Recognition of a DDE_Tnp_1-associated protein by a helical minibinder

The starting design is a minibinder of 94 residues folded into four helices. Its target is a DDE_Tnp_1-associated protein from unclassified Candidatus Kentron, or possibly one domain of that protein.

Target sequence: MNTDLVSILSTVKDPRTDRNKLYPLPEILLLCISAVLSGADGWKSIAEFGHTKLDWLRKFLEFKNGIPSEDCIAWVIARLDSIEFQKCFTEVSPFSARH

Starting design: EEEEEEELLSPKKVELVFELFEKLVDALQKTKSEETRRIISVLLLVIIPFEYMKKEYLEKMAKLLEETMKKVDPKYRRVLEILYKTVKREIEKQ

Folding the sequences together gives this model.
Amino acid sequence: MNTDLVSILSTVKDPRTDRNKLYPLPEILLLCISAVLSGADGWKSIAEFGHTKLDWLRKFLEFKNGIPSEDCIAWVIARLDSIEFQKCFTEVSPFSARH
Amino acid sequence: EEEEEEELLSPKKVELVFELFEKLVDALQKTKSEETRRIISVLLLVIIPFEYMKKEYLEKMAKLLEETMKKVDPKYRRVLEILYKTVKREIEKQ
């Protein structure tokens, strides 16, 4: 079950460059999912969840550099939000016409 | 070509995705901070591969979204409406 989750997360396209990927996107996504489903509320709580549960998270992904700072998590989420928000407007309007 | 994309998800993965969707929608209703609601909204938009889901599950998702939109503060309704439109569009493709 959790192995299947990792495979799904690995399909999410990472908009960042390779040089800025100390924390792979699947790791950030797994952290955020696990934290919010466990009741974490806010960026700080998500980062604290990661530090507390790092050994558990490492059962699924390497987390070579540990847990990113709350600022790093927030920046990644904001970047994804901007991209996905733009996609939603595009698909509602002229999706078929543009390809 | 379209069949190749639709064959990325096994039945186990389809079930996992639906369970994840349900849990994230539930968490969206329970979370108190706007920052966490934003996180959950992004997660729902980014990690749920609607285009690879079977019609049966898309219909379940649409029903859940419809029911949830009736319960929530109007502020949360917009992301649910976006998701609902996305799900309905995928149903129409199948």

The binder presents mainly its first two helices. On helix 1, K13, L16 and V17 cover the target's N-terminal stretch, while K23 and L24 rest against target L37. Helix 2 lays I39, V42, L43, V46 and I47 along a largely hydrophobic surface that includes target L29, I33, W43, I77 and L80. Polar contacts flank this patch: the loop between the helices hydrogen-bonds to target D41, and binder R38 forms a salt bridge with target D81.

All structures and binding changes described here are computed predictions, not measurements. Each mutant is made from the best design so far, called the reference, and compared with it. Mutations always belong to the binder.

1. A27→R, I39→T and I91→L together give a predicted gain. Where alanine only grazes the surface, R27 hydrogen-bonds to the backbone of target V36, G39 and A40 and forms a salt bridge with target D41, which loses its hydrogen bonds to binder K32 and S33. T39 trades packing against target W43 and I46 for contact with C32 and I77 and a hydrogen bond to W43. Position 91 stays off the interface. The new polar links plausibly explain the gain, although no mutation is tested alone. This mutant becomes the reference.

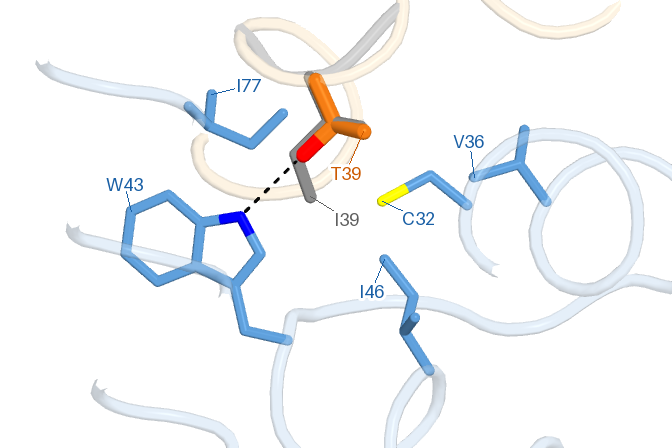
Binder mutation I39→T beside target C32, W43, I46 and I77, with the old side chain gray, the new one orange and target residues blue. These views use one predicted model apiece and draw its polar contacts as dashes; the text goes by what most predictions agree on, which may be fewer bonds.

2. With V42→T, V46→M and P49→Q, the modelled interaction gets weaker. T42 remains against target I77 and L80 and hydrogen-bonds to D81, M46 exchanges target E84 for L29, and position 49 has no lasting contact either way. The binder shifts, and its I47 parts from target L9 and I33. That lost hydrophobic packing may outweigh the new hydrogen bond.

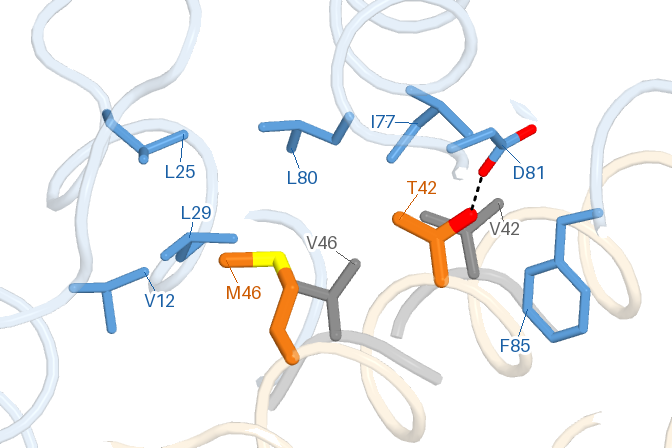
V42→T and V46→M among target V12, L29, I77, L80 and D81.

3. The combination V42→T, L43→A and T86→R is predicted to be very harmful. Alanine still touches target I33 but, unlike leucine, falls short of C32. Neither T42 nor binder R38 keeps its link to target D81. A new salt bridge from R86 to target E91 apparently cannot make up for the thinner contact along helix 2.

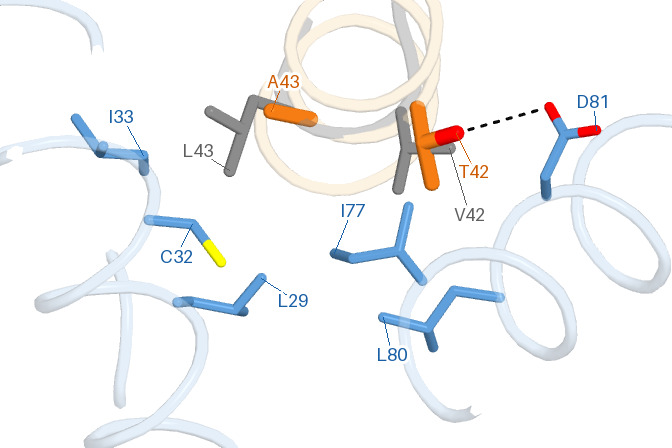
V42→T and L43→A with target C32, I33, I77, L80 and D81.

4. L16→I, V46→M and P49→Q are predicted to weaken binding. Isoleucine, which branches closer to the backbone than leucine, keeps target D4 but loses L5. M46 moves from target V12 to L29, and Q49 merely brushes target E84 and K87. As in mutant 2, binder I47 separates from target L9 and I33, a possible common cause.

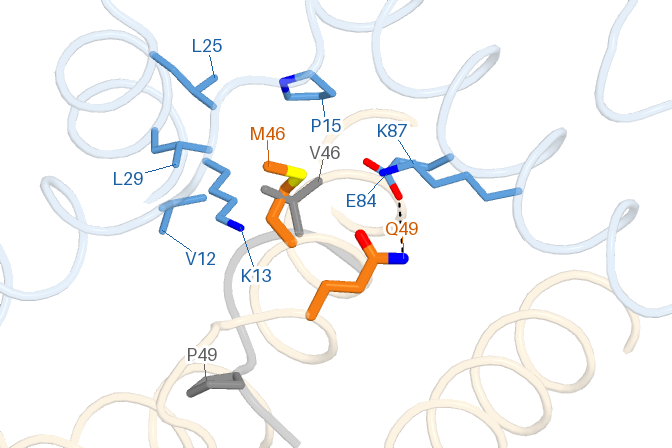
V46→M and P49→Q near target V12, L29, E84 and K87.

5. For T31→R, R38→H and T39→Q, the predicted effect is strongly negative. Position 31 gives up its hydrogen bond to target D41. Histidine, shorter than arginine and usually neutral, offers target D81 a hydrogen bond in place of a salt bridge. Q39 lies against target W43 without threonine's hydrogen bond or its contact with C32 and I77. These sites seem to need a particular length and geometry as well as polarity.

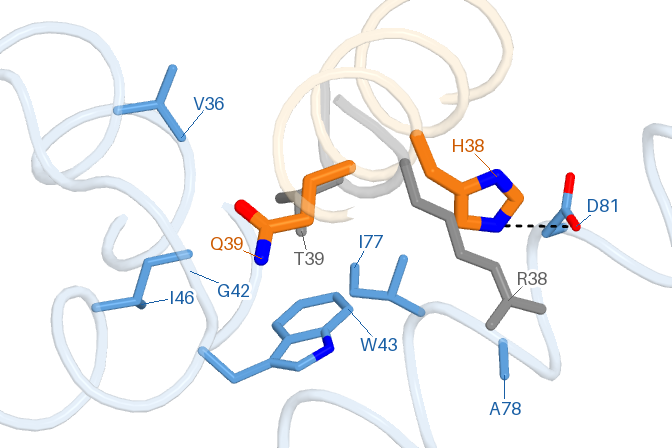
T39→Q and R38→H alongside target W43, I77, A78 and D81.

6. The mutant carrying L16→W, E35→L and V42→L shows a large predicted loss. W16 retains target L5 but not D4, and L42 leaves target I77 and picks up E84. L35 still meets target W43, but a hydrocarbon side chain cannot replace glutamate's hydrogen bond to that residue's backbone. Added hydrophobic bulk appears to be a poor substitute for fit.

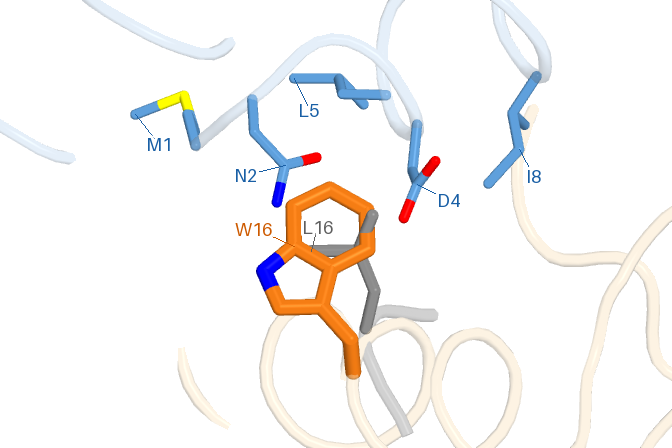
L16→W next to target M1, D4, L5 and I8.

7. E35→K, V42→T and V46→M make the modelled interaction weaker. Lysine reverses the charge at position 35 and cannot accept a hydrogen bond from the backbone of target W43. T42 keeps target L80 but loses I77 and D81. M46 leaves target V12 and extends to P15, L25 and L80, so the lost contacts lie mostly at the other two positions. Mutant 1 remains the reference.

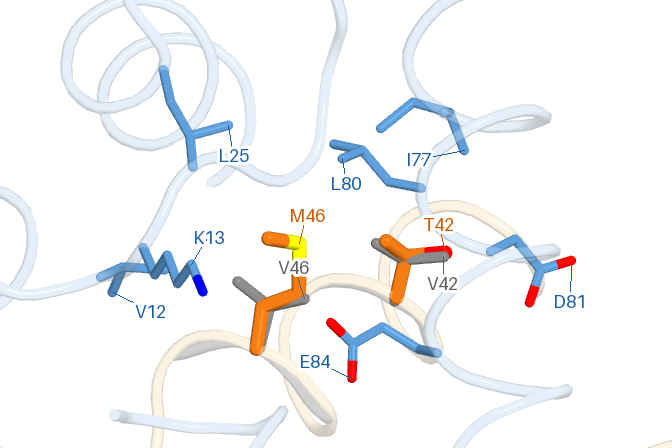
V46→M and V42→T with target V12, L25, I77, L80, D81 and E84.

8. L9→F, V46→M and E56→K are predicted to strengthen binding. F9 settles against target I8 and T11, where leucine makes no stable contact, and binder K13 also gains target I8. M46 keeps valine's partners, target V12 and E84, while adding P15, L25 and L80. Position 56 stays clear of the target. Broader hydrophobic contact probably accounts for the gain, though the shares of F9 and M46 cannot be separated. The earlier losses with methionine may therefore reflect its accompanying mutations. This mutant becomes the reference.

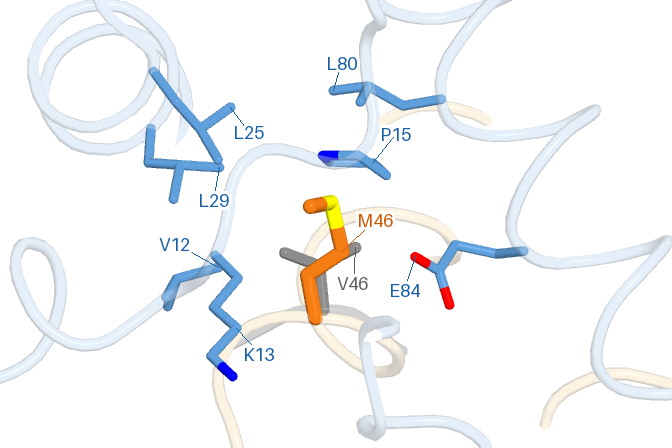
V46→M amid target V12, P15, L25, L80 and E84.

9. Together, V17→I, T86→R and V87→A are predicted to be harmless, leaving binding about the same. Isoleucine meets target I8 as valine does, and position 87 remains out of contact. R86 again pairs with target E91, while binder V42 loses target I77 and binder I47 loses target L9. These changes may cancel, or the salt bridge may simply be worth little. The mutations are not kept.

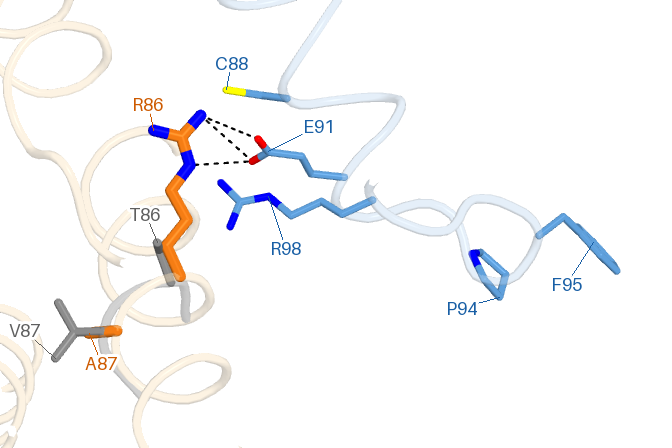
T86→R and V87→A shown with target C88, E91 and F95.

10. L16→A, L24→M and R38→M bring a predicted loss. Leucine at position 16 spans target M1, D4, L5 and I8, whereas alanine hardly reaches D4. M24 preserves the contact with target L37. M38 keeps arginine's packing partners and adds target W43, but has no charge to pair with D81. Both the uncovered patch and the missing salt bridge are plausible causes.

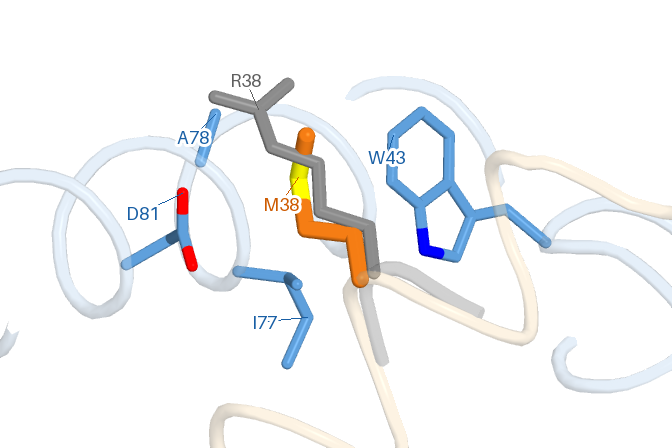
R38→M beside target W43, I77, A78 and D81.

11. When F9→H, M46→F and E51→M are introduced, the predicted effect is negative. The more polar histidine lets go of target I8 and T11. F46 gains target L29 and F85 but loses P15 and E84, and position 51 gives up a faint contact with target F95. Binder V17 also leaves target I8. Looser coverage of the target's N-terminal helix may be responsible, as may a rigid ring in place of flexible methionine.

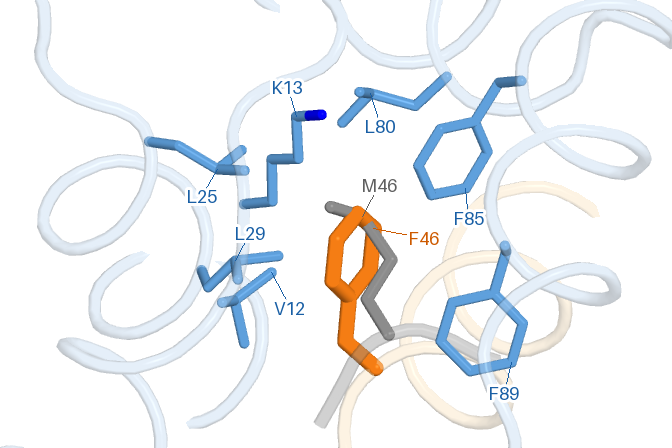
M46→F among target V12, L25, L29, L80 and F85.

12. R27→V, E35→D and I40→M are predicted to weaken binding greatly. Valine touches target V36 but supplies neither arginine's hydrogen bonds to the target backbone nor its salt bridge with D41. D35 keeps the negative charge yet loses the bond to the backbone of target W43, presumably because it is one carbon shorter. M40 meets target V36 as isoleucine does, which makes the polar losses the likelier explanation.

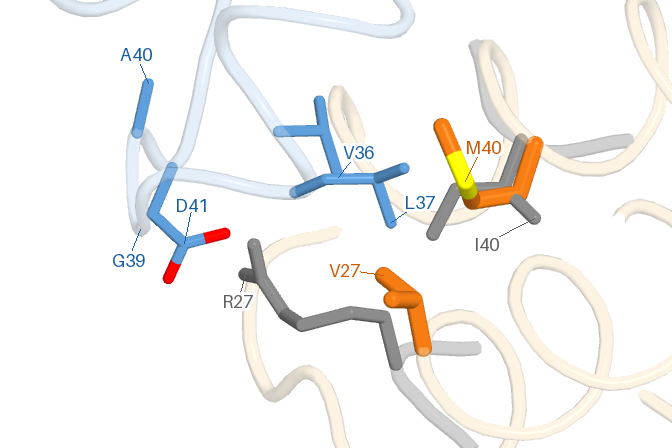
R27→V and I40→M near target V36, G39, A40 and D41.

13. E35→M, T36→W and I47→K produce a large predicted loss. In the reference, E35 hydrogen-bonds to target W43, T36 does so to target D41 and G42, and I47 sits among target L9, L29 and I33. The mutant cannot be placed reliably on the target, so its contacts are unknown. Lost hydrogen bonds, crowding by tryptophan and a charge facing a hydrophobic patch could each contribute.

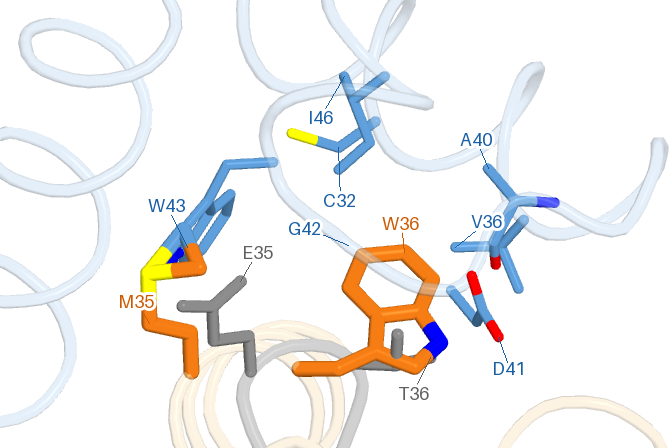
T36→W and E35→M shown with target V36, D41, G42 and W43.

14. With K13→Y, V42→N and F50→A, the modelled interaction gets much weaker. Y13 retains target I8 but loses D4 and the hydrogen bond to S7, and A50 no longer reaches target F95. N42 hydrogen-bonds to target D81 while surrendering I77. As in mutant 2, a new polar bond from position 42 does not rescue the combination.

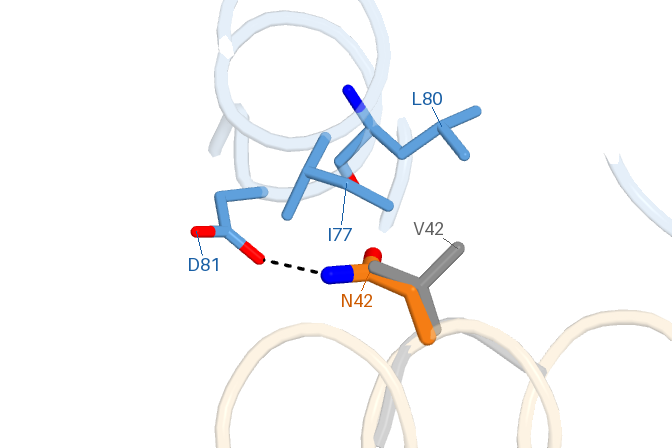
V42→N next to target I77, L80 and D81.

15. The set L45→F, I48→V and F50→D is predicted to be harmful. F45 finds no partner beyond target E84, which leucine already contacts. V48 loses a marginal touch on target F95, and D50 abandons phenylalanine's packing against the same ring. Replacing an aromatic contact with a charge is a likely cost, perhaps compounded by binder M46 losing target L25.

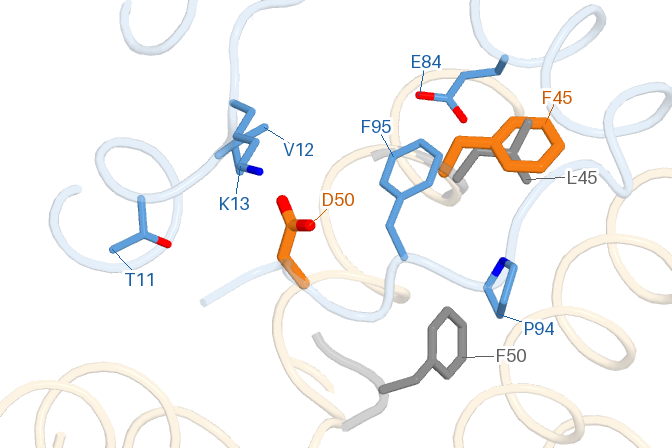
L45→F and F50→D with target V12, E84, P94 and F95.

16. For K23→E, R38→H and T39→W, the predicted loss is large. The original residues contact target L37, pair with target D81 and hydrogen-bond to target W43, respectively. No dependable bound arrangement emerges for the mutant, so contacts cannot settle the cause. Tryptophan may be too big for threonine's site, and histidine is unlikely to sustain the salt bridge.

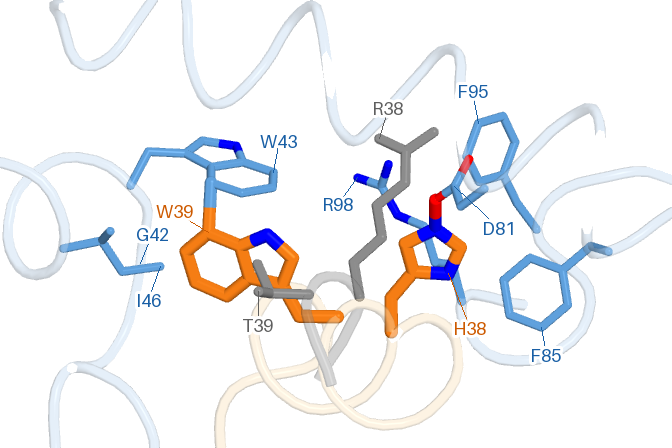
T39→W and R38→H shown with target W43, I46 and D81.

The best design overall is mutant 8, which carries L9→F, A27→R, I39→T, V46→M, E56→K and I91→L. Its interface is modelled with confidence, and its predicted binding is far stronger than that of the starting design.

Final design: EEEEEEELFSPKKVELVFELFEKLVDRLQKTKSEETRRTISVLLLMIIPFEYMKKKYLEKMAKLLEETMKKVDPKYRRVLEILYKTVKRELEKQ

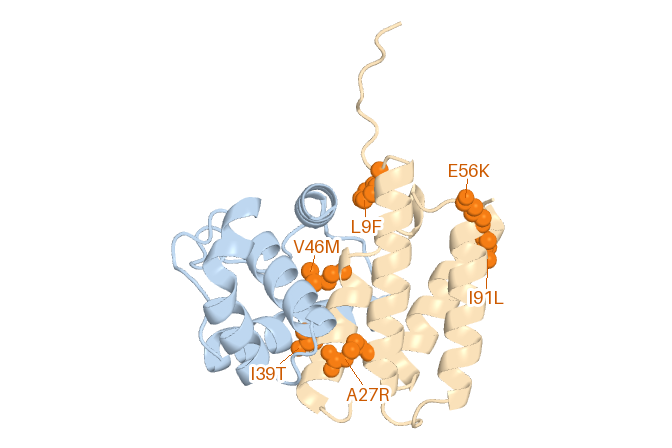
The whole final complex, with the target pale blue, the binder pale orange and side chains that differ from the start as orange spheres.

Against this target, the predictions favor a closely fitted hydrophobic helix flanked by specific polar contacts, although each residue's role is inferred from mutations made in groups. On binder helix 2, the preferred set is compact valine at 42, leucine at 43, isoleucine at 47 and, in the final context, flexible methionine at 46 reaching target P15 and L25. Binder F9 and L16 extend the nonpolar coverage around target I8, and binder F50 gives target F95 an aromatic partner.

The favored polar residues are binder R27 for target D41 and the neighboring backbone, binder T31 and T36 for the same aspartate, and binder R38 for target D81. Target W43 is best served by glutamate at binder position 35, long enough to reach its backbone, and a small hydrogen-bonding threonine at 39.

The predictions disfavor combinations that replace these polar anchors, trim binder L16 or L43 to alanine, make position 42 larger or more polar, put tryptophan at 36 or 39, or place a charge at 47 or 50. An added salt bridge to target E91 shows no evident predicted benefit.